Side-chain choices for a nanobody against a Pseudomonas AraC effector-binding domain

The target was an AraC effector-binding domain-containing protein from Pseudomonas, possibly a single domain of it. The site comprised a helical face and the strands and loops beside it.

Target sequence: MGLSGRDASIYKETTMPLSITELPAFTVMGLEYTGDGQGGSIAQLWHDVTHRLAELQLPSAPQQWFGLTLGPPPGALRYLAGIKVDENTPVPEGMLRYTVPAQKYLQFTHIGTTDTLPDTYEYLYARVLPERGLEPKKAVSFERYDEHFKGPDNPASEVNLYIPIY

Starting nanobody (VHH): QVQLVESGGGLVQVGGSLRLSCVVSGSISEIYVIGWYRQAPGKRREMVADILSDIFTFYAGSVKGRFTISRDNAKKTSYLQMNNVKPEDTGVYYCRLIQRNDYWGQGTQVTVSS

The predicted pose of the binder on its target:
């Protein structure tokens, strides 16, 4: 059974890779990176956050992981990798907590390695959003990782992308 | 008290394969990192691979594509599948468990011969 008491994998049979959804505000706790995003820096951030969260002895294993883009290119990338927590969760030393506001999103499921995520984002911004008459919002976007993520180098991995829209 | 026991080491020919196992005894947190490090003679101990939640795997560049880490939570066991081994893979391989405390096994020797 493991963690399958709330097993999202059994609900996947006909999930479309693209949808429009509104989400309530939610809070992520983790580690932040600021920089150009090069040289494996985001992968190193994820490595660091997994080690840090293991040290905290959380009462239950998280079923979902979040990557928030707080300051997208062309400026400096600000990226927060972590887990969903209650908005009043105490922040351990060296970590940050960020509340994403209630927003409307274009949701898209990326299938592939994380190295191909930039191609997917280019496709969404250059083709999908304009062709559907959707206007991207200059606000926090994020990635959501669940049990369908099989690691960064597995071509069958799924990464759920959320682009804020008007 | 947490203890880690590695097994599966030994002599392997260049280009061959070997599977290491690490069995954890004692209390394991709901979230933990388990991984493998190695130390060649005269070198510092280096990370080879680790894994959290069966979905976040990390590999040293020198082993990426050749080694695969996995774990079996029911058996409290981590595996390191070593394929296409090279002479530079020779060393003592240590299992490491990260939770509130940092735990290490005693190591298992891997020797790659030509």
């Amino acid at each position: 059974m493991g963690l399958s008491g709330r097993d999202a994998s059994i609900y996947k049979e006909t999930t479309m890779p693209l949808s429009i959804t509104e989400l309530p505000a939610f809070t992520v706790m983790g580690l932040e990176y600021t920089g150009d995003g090069q040289g494996g820096s985001i992968a190193q951030l994820w490595h660091d956050v997994t080690h840090r969260l293991a040290e905290l002895q959380l009462p239950s294993a998280p079923q979902q992981w979040f990557g928030l883009t707080l300051g997208p290119p062309p400026g400096a990338l600000r990226y927060l990798a972590g887990i969903k927590v209650d908005e009043n969760t105490p922040v351990p030393e060296g970590m940050l907590r960020y509340t994403v506001p209630a927003q409307k999103y274009l949701q898209f499921t990326h299938i592939g390695t994380t190295d191909t995520l930039p191609d997917t984002y280019e496709y969404l911004y250059a083709r999908v959003l304009p062709e559907r008459g959707l206007e991207p919002k200059k606000a926090v976007s994020f990635e959501r990782y669940d049990e369908h993520f099989k690691g960064p180098d597995n071509p069958a991995s799924e990464v759920n992308l959320y682009i804020p829209i008007y | 008290q947490v203890q880690l026991v590695e097994s599966g080491g030994g002599l392997v020919q260049v280009g061959g394969s070997l599977r290491l196992s690490c069995v954890v005894s004692g209390s394991i947190s709901e979230i933990y990192v388990i991984g493998w490090y190695r130390q060649a003679p005269g070198k510092r101990r280096e990370m080879v691979a680790d894994i959290l939640s069966d979905i976040f795997t990390f590999y040293a560049g020198s082993v990426k594509g050749r080694f695969t880490i996995s774990r079996d939570n029911a058996k409290k066991t981590s595996y390191l599948q070593m394929n296409n081994v090279k002479p530079e893979d020779t060393g003592v391989y240590y299992c490491r468990l990260i939770q509130r405390n940092d735990y290490w096994g005693q190591g298992t020797q891997v020797t790659v011969s030509s």

All structures and outcomes were computed, and none was measured experimentally. Numbering runs sequentially along each chain and follows no antibody scheme.

Initially, the binder's CDR1 lay along the target's Q57–P62 loop, CDR2 covered helical W46, H47 and T50 together with W65 and F149, and CDR3 reached H51 and Q57. Each step made substitutions in the parent, the best design up to that point. Substituted residues always belong to the binder.

1. I31L/F56P/F58K replaced I31, which touched target A54, L58, P62 and W65; F56, which touched W46, T50, W65 and F149; and F58, which touched W46, H47 and T50. With these applied, binding was predicted to weaken greatly. No reliable pose emerged. Losing aromatic surface and constraining CDR2 with proline were plausible causes, but the effects could not be separated.

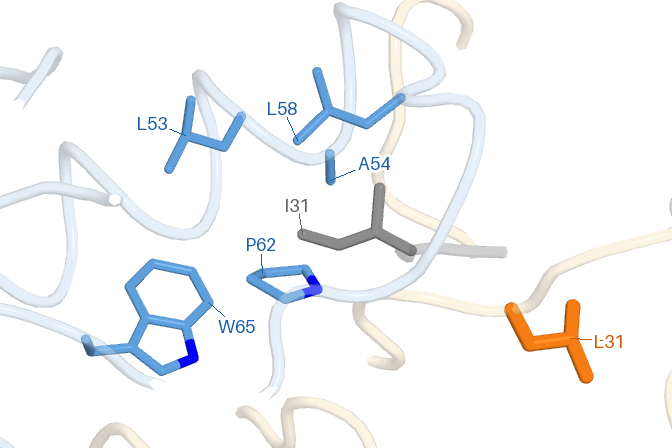
I31L laid onto the parent's pose near target A54, L58, P62 and W65, with the old side chain gray, the new one orange and target residues blue. Only one of the repeated predictions is pictured each time, with dashes for its possible hydrogen bonds; the text follows the consensus of the predictions, so the two can differ.

2. I31Y/F56W/I98V changed the same I31 and F56, along with I98, which rested on target H51. The variant showed a large gain in predicted affinity and became the parent. Y31 kept the old contacts and added target L53 and A61, while W56 added Y145. V98 only grazed the helix, and binder E30 left target P59 and S60. The larger aromatics probably filled the surface better, although no substitution was tested alone.

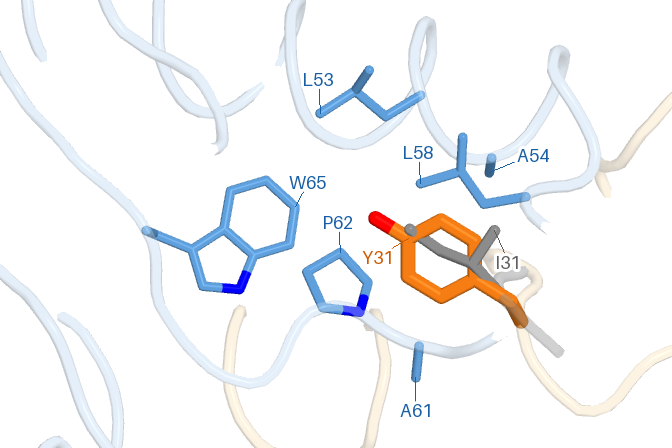
I31Y among target L53, A54, L58, A61, P62 and W65.

3. R100G removed a CDR3 side chain that lay against target Q57. Modelled binding was essentially unaltered, and the parent was kept. G100 made a backbone-to-backbone hydrogen bond with target A54, and binder V98 settled against A54 and E55, perhaps offsetting the loss.

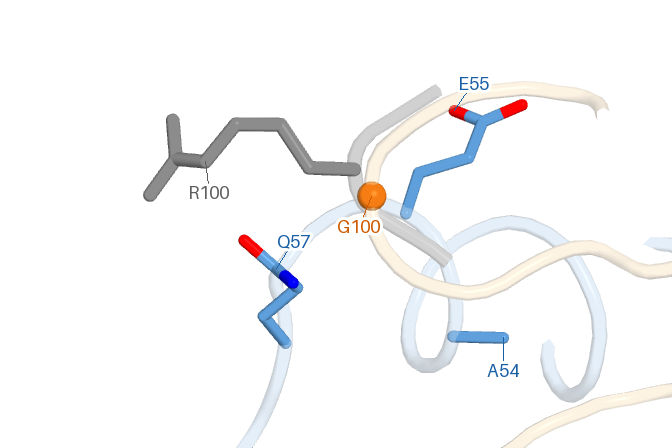
R100G beside target A54, E55 and Q57.

4. I55M altered a CDR2 residue that touched target F149. The predicted effect was stronger binding, and the substitution was carried forward. M55 reached target W65, Y145 and D146 as well as F149, and binder W56 gained P152. Methionine's flexible, unbranched chain probably threaded farther into this aromatic patch.

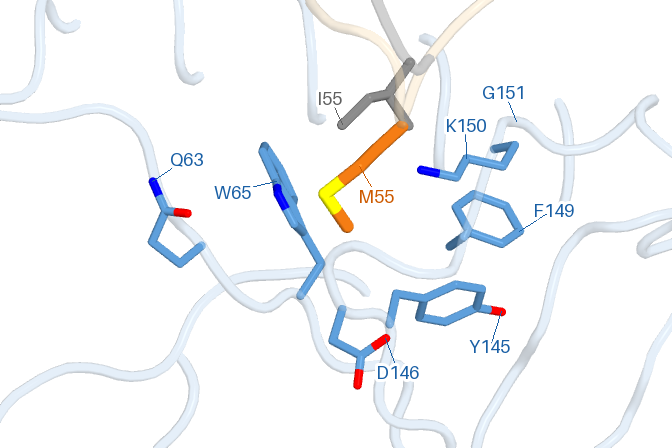
I55M with target W65, Y145, D146 and F149.

5. F58R put a charge in place of the CDR2 ring covering target W46, H47 and T50. The binder was predicted to underperform the parent by a wide margin and was dropped. It could not be placed with confidence, so no new contacts could be assigned. Arginine was presumably costly to bury where a nonpolar ring had fitted.

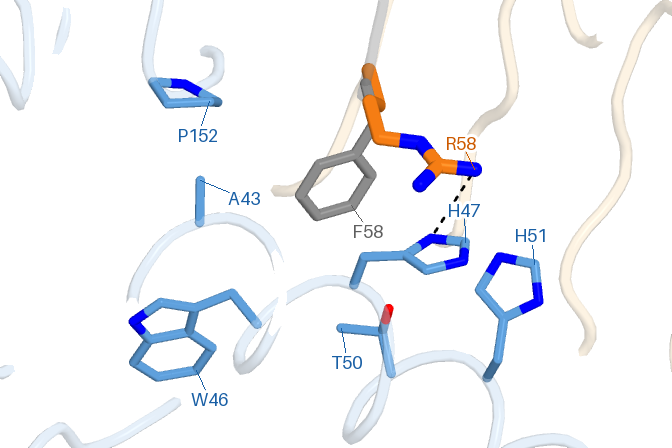
F58R near target W46, H47 and T50.

6. L52Y enlarged a CDR2 leucine lying on target T50 and W65. Predicted affinity stayed about level, and the parent remained. Y52 added target A54, but binder Y31 exchanged L58 and P62 for S60, and binder R100 lost a hydrogen bond to Q57. Gains and losses apparently cancelled.

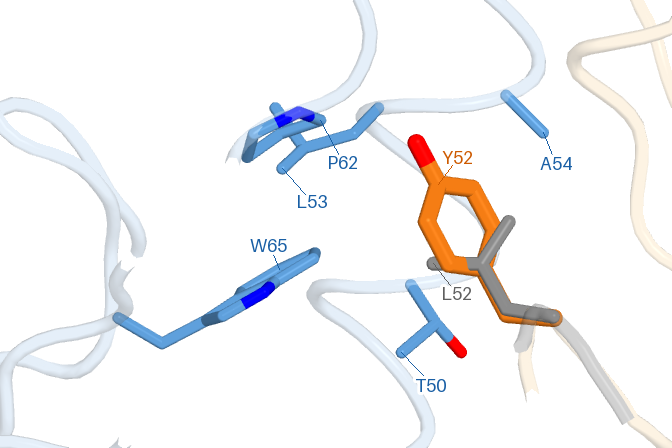
L52Y beside target T50, A54 and W65.

7. V33R replaced a small CDR1 residue resting on target H51. Binding was expected to weaken sharply, so valine stayed. R33 still touched H51, but binder D50 lost its hydrogen bond to that histidine and its packing against H47. The long cation probably disturbed this neighbouring polar arrangement.

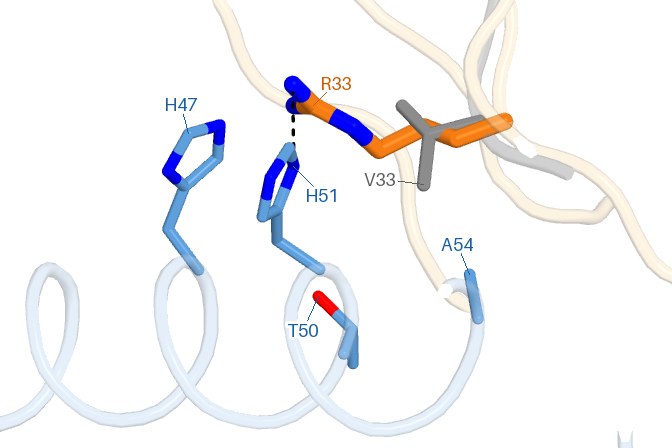
V33R with target H47, T50, H51 and A54.

8. M55F/W56F changed M55, which met target W65, Y145, D146 and F149, and W56, which met W46, T50, W65, Y145, F149 and P152. The variant suffered a large loss of predicted affinity and was discarded. F55 touched only target E147 and F149, while F56 gave up W46, Y145 and P152. Both seemed to fit less closely, and either could have driven the loss.

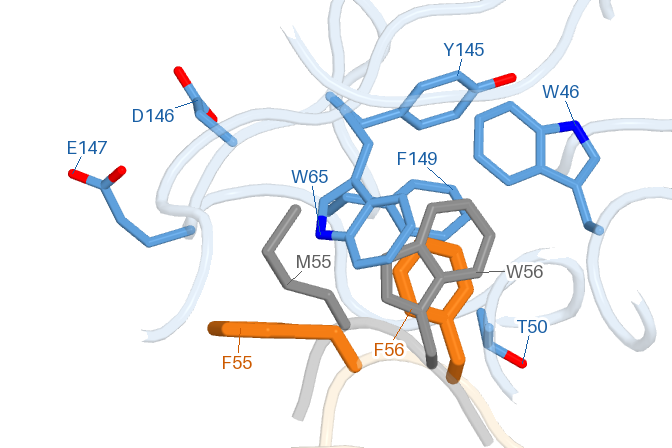
M55F/W56F among target W46, W65, Y145, E147 and F149.

9. Y31R/F58I replaced Y31, then against target L53, A54, L58, A61 and P62, and F58, against W46, H47 and T50. Modelling indicated severely impaired binding, and the parent stood. No dependable bound arrangement was found. Removing rings from separate patches probably cost packing, though their shares were unresolved.

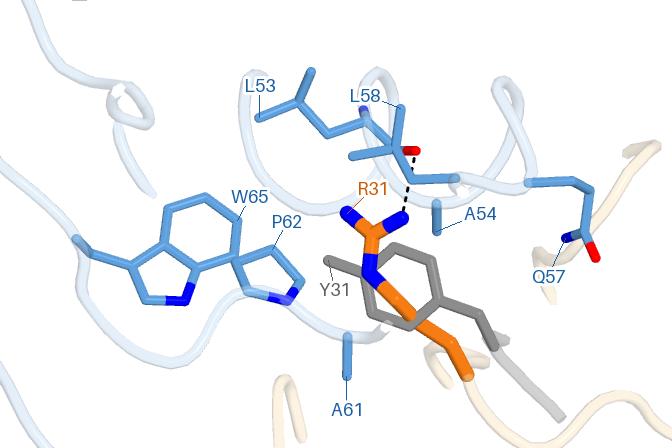
Y31R near target L53, A54, L58, A61 and P62.

10. Y31M/W56L substituted nonaromatic hydrophobes for Y31, at the target's helix–loop junction, and W56, on the patch around target W65. The computed effect was much weaker binding, and neither was kept. M31 retained most of tyrosine's neighbours, whereas L56 touched only W65, and binder M55 lost Y145. The contacts suggested a larger cost at position 56, without isolating it.

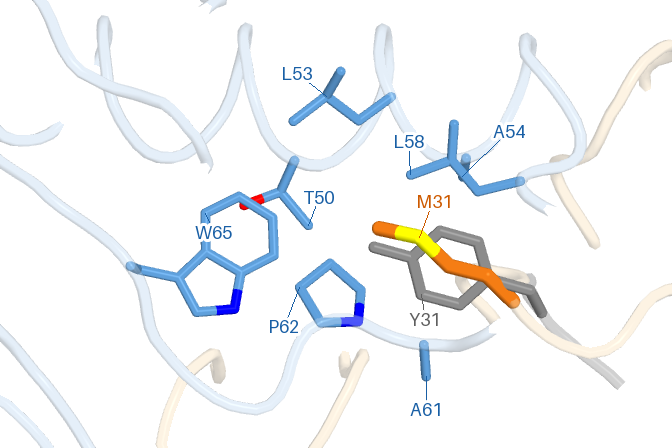
Y31M among target L53, A54, L58, P62 and W65.

11. L52R/W56Y/R100F changed L52, on target T50 and W65; W56, on the aromatic patch; and R100, hydrogen-bonded to target Q57. In the prediction, this binder fell far short of the parent and was set aside. Its pose was too uncertain to interpret. A charge beside target W65 was one possible cause.

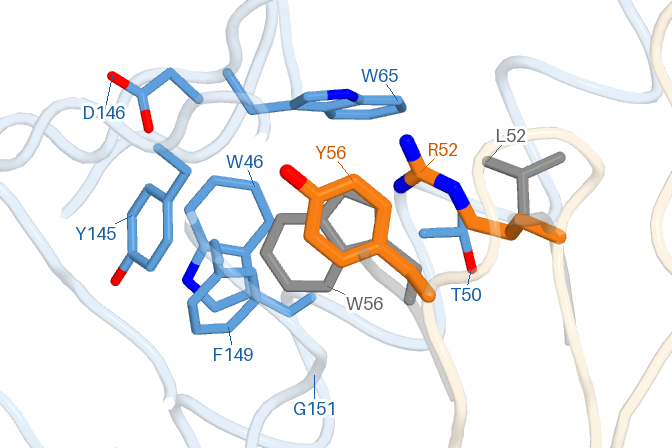
W56Y/L52R laid onto the parent's pose near target W46, T50, W65, Y145 and F149.

12. M55Y replaced the methionine touching target W65, Y145, D146 and F149. Predicted affinity fell steeply, and methionine was retained. Y55 lay against target K150 instead, and binder W56 lost T50 and P152. As with phenylalanine in step 8, a rigid ring seemed unable to follow methionine's path.

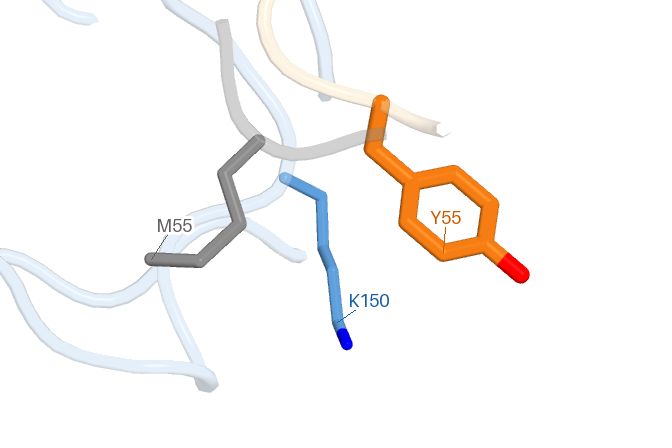
M55Y beside target K150, with the parent laid onto the variant's pose.

13. S29P/S53N changed serines in CDR1 and CDR2 that had no persistent target contact. Binding was predicted to strengthen, and this variant became the parent. P29 still made no lasting contact, and N53 merely brushed target A61. Binder Y31, however, gained a hydrogen bond to the target T50 backbone and packing against S60 and W65, while losing P62. Direct contacts at the substituted positions did not explain the gain, which may have come from altered loop shape.

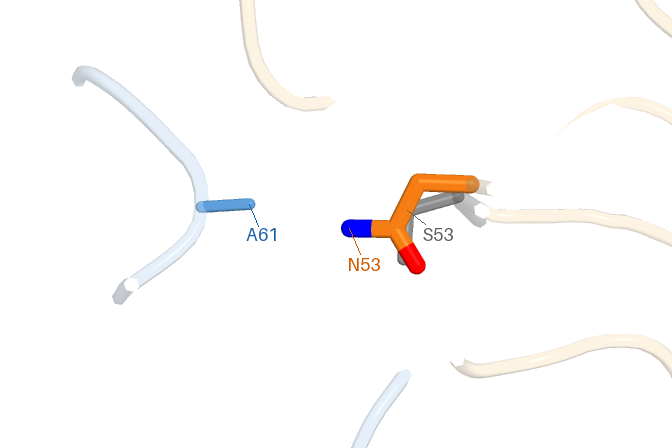
S53N beside target A61.

14. T57S/Y59N altered CDR2 residues at the rim, where T57 skimmed target G151 and P152, and Y59 skimmed D153. Predicted affinity was near parity, so the parent was kept. S57 and N59 remained in faint contact with target P152 and D153, respectively, suggesting that these positions contributed little.

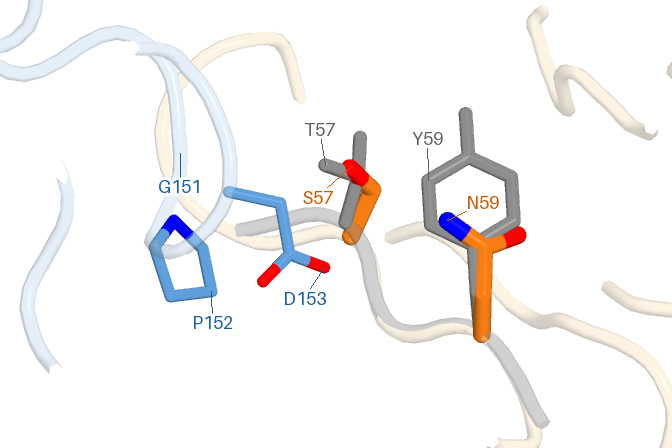
T57S/Y59N near target G151, P152 and D153.

15. Y31S removed the side chain that hydrogen-bonded to the target T50 backbone and lay among L53, A54, L58, S60, A61 and W65. Modelled binding was impaired, and tyrosine stayed. S31 made only glancing contacts, and binder D54 lost its backbone hydrogen bond to target G151. Serine offered a hydroxyl but apparently lacked the reach and bulk to fill this pocket.

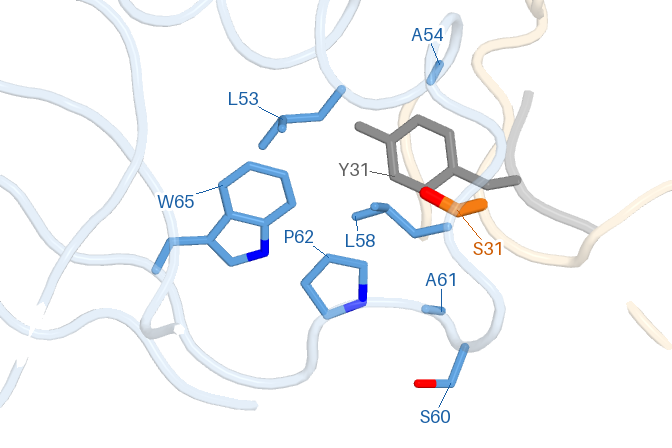
Y31S among target L53, A54, L58, S60, A61 and W65.

16. Y31T/D54F changed the same tyrosine and CDR2 residue D54, whose backbone bonded to that of target G151. The expected effect was weaker binding, and the variant was not adopted. T31 scarcely met the pocket walls, while F54 lost the bond and only brushed target K150. This agreed with step 15, although D54F could also have contributed.

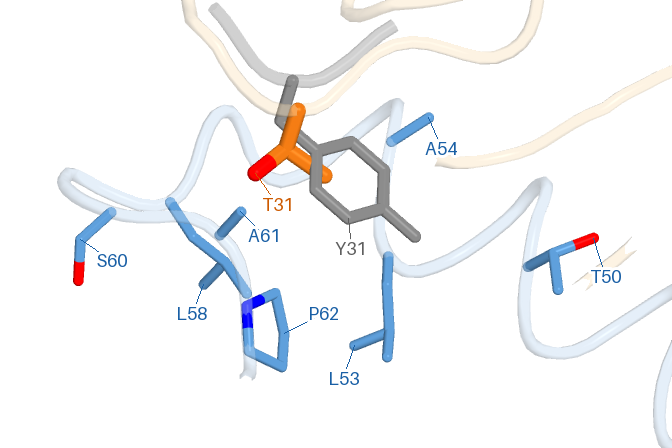
Y31T near target T50, L53, A54, L58, S60 and A61.

17. D50E lengthened the CDR2 acid that hydrogen-bonded to target H47 and H51 and rested against H47. The binder was predicted to perform like the parent, which was retained. E50 preserved these interactions, suggesting that the site accommodated either length of carboxylate side chain.

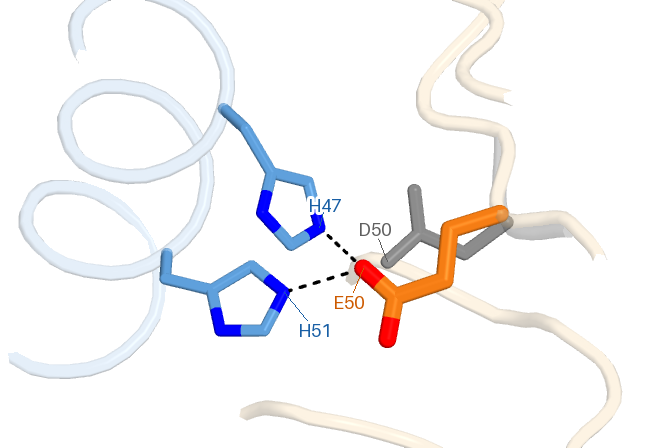
D50E with target H47 and H51.

The best design came from step 13 and carried S29P/I31Y/S53N/I55M/F56W/I98V. It was predicted to bind far better than the start, with a confidently modelled interface.

Final sequence: QVQLVESGGGLVQVGGSLRLSCVVSGSIPEYYVIGWYRQAPGKRREMVADILNDMWTFYAGSVKGRFTISRDNAKKTSYLQMNNVKPEDTGVYYCRLVQRNDYWGQGTQVTVSS

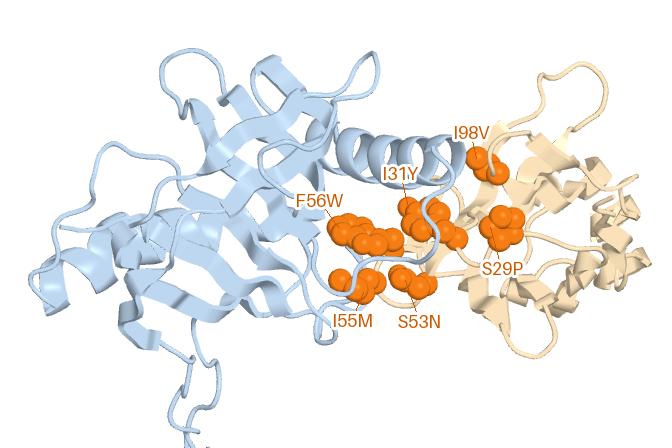
The whole final complex, with the target pale blue, the binder pale orange and side chains differing from the start as orange spheres.

Overall, the predictions favored a largely aromatic binding face. It combined tyrosine at binder position 31 for the helix–loop pocket, tryptophan at 56 for the patch around target W46, W65, Y145 and F149, flexible methionine at 55, and phenylalanine at 58 against the helix. Polar support came from an acid at binder position 50 facing the target histidines, backbone bonds from binder D54 and M55 to target G151, and a salt bridge from binder K64 to target D153. Binder P29 and N53 were favored as a pair, while L52Y, T57S/Y59N and R100G made little difference. The predictions argued against small residues at 31, rings at 55 and arginine at 33 or 58. They also disfavored shrinking W56, though that was only tested alongside other substitutions.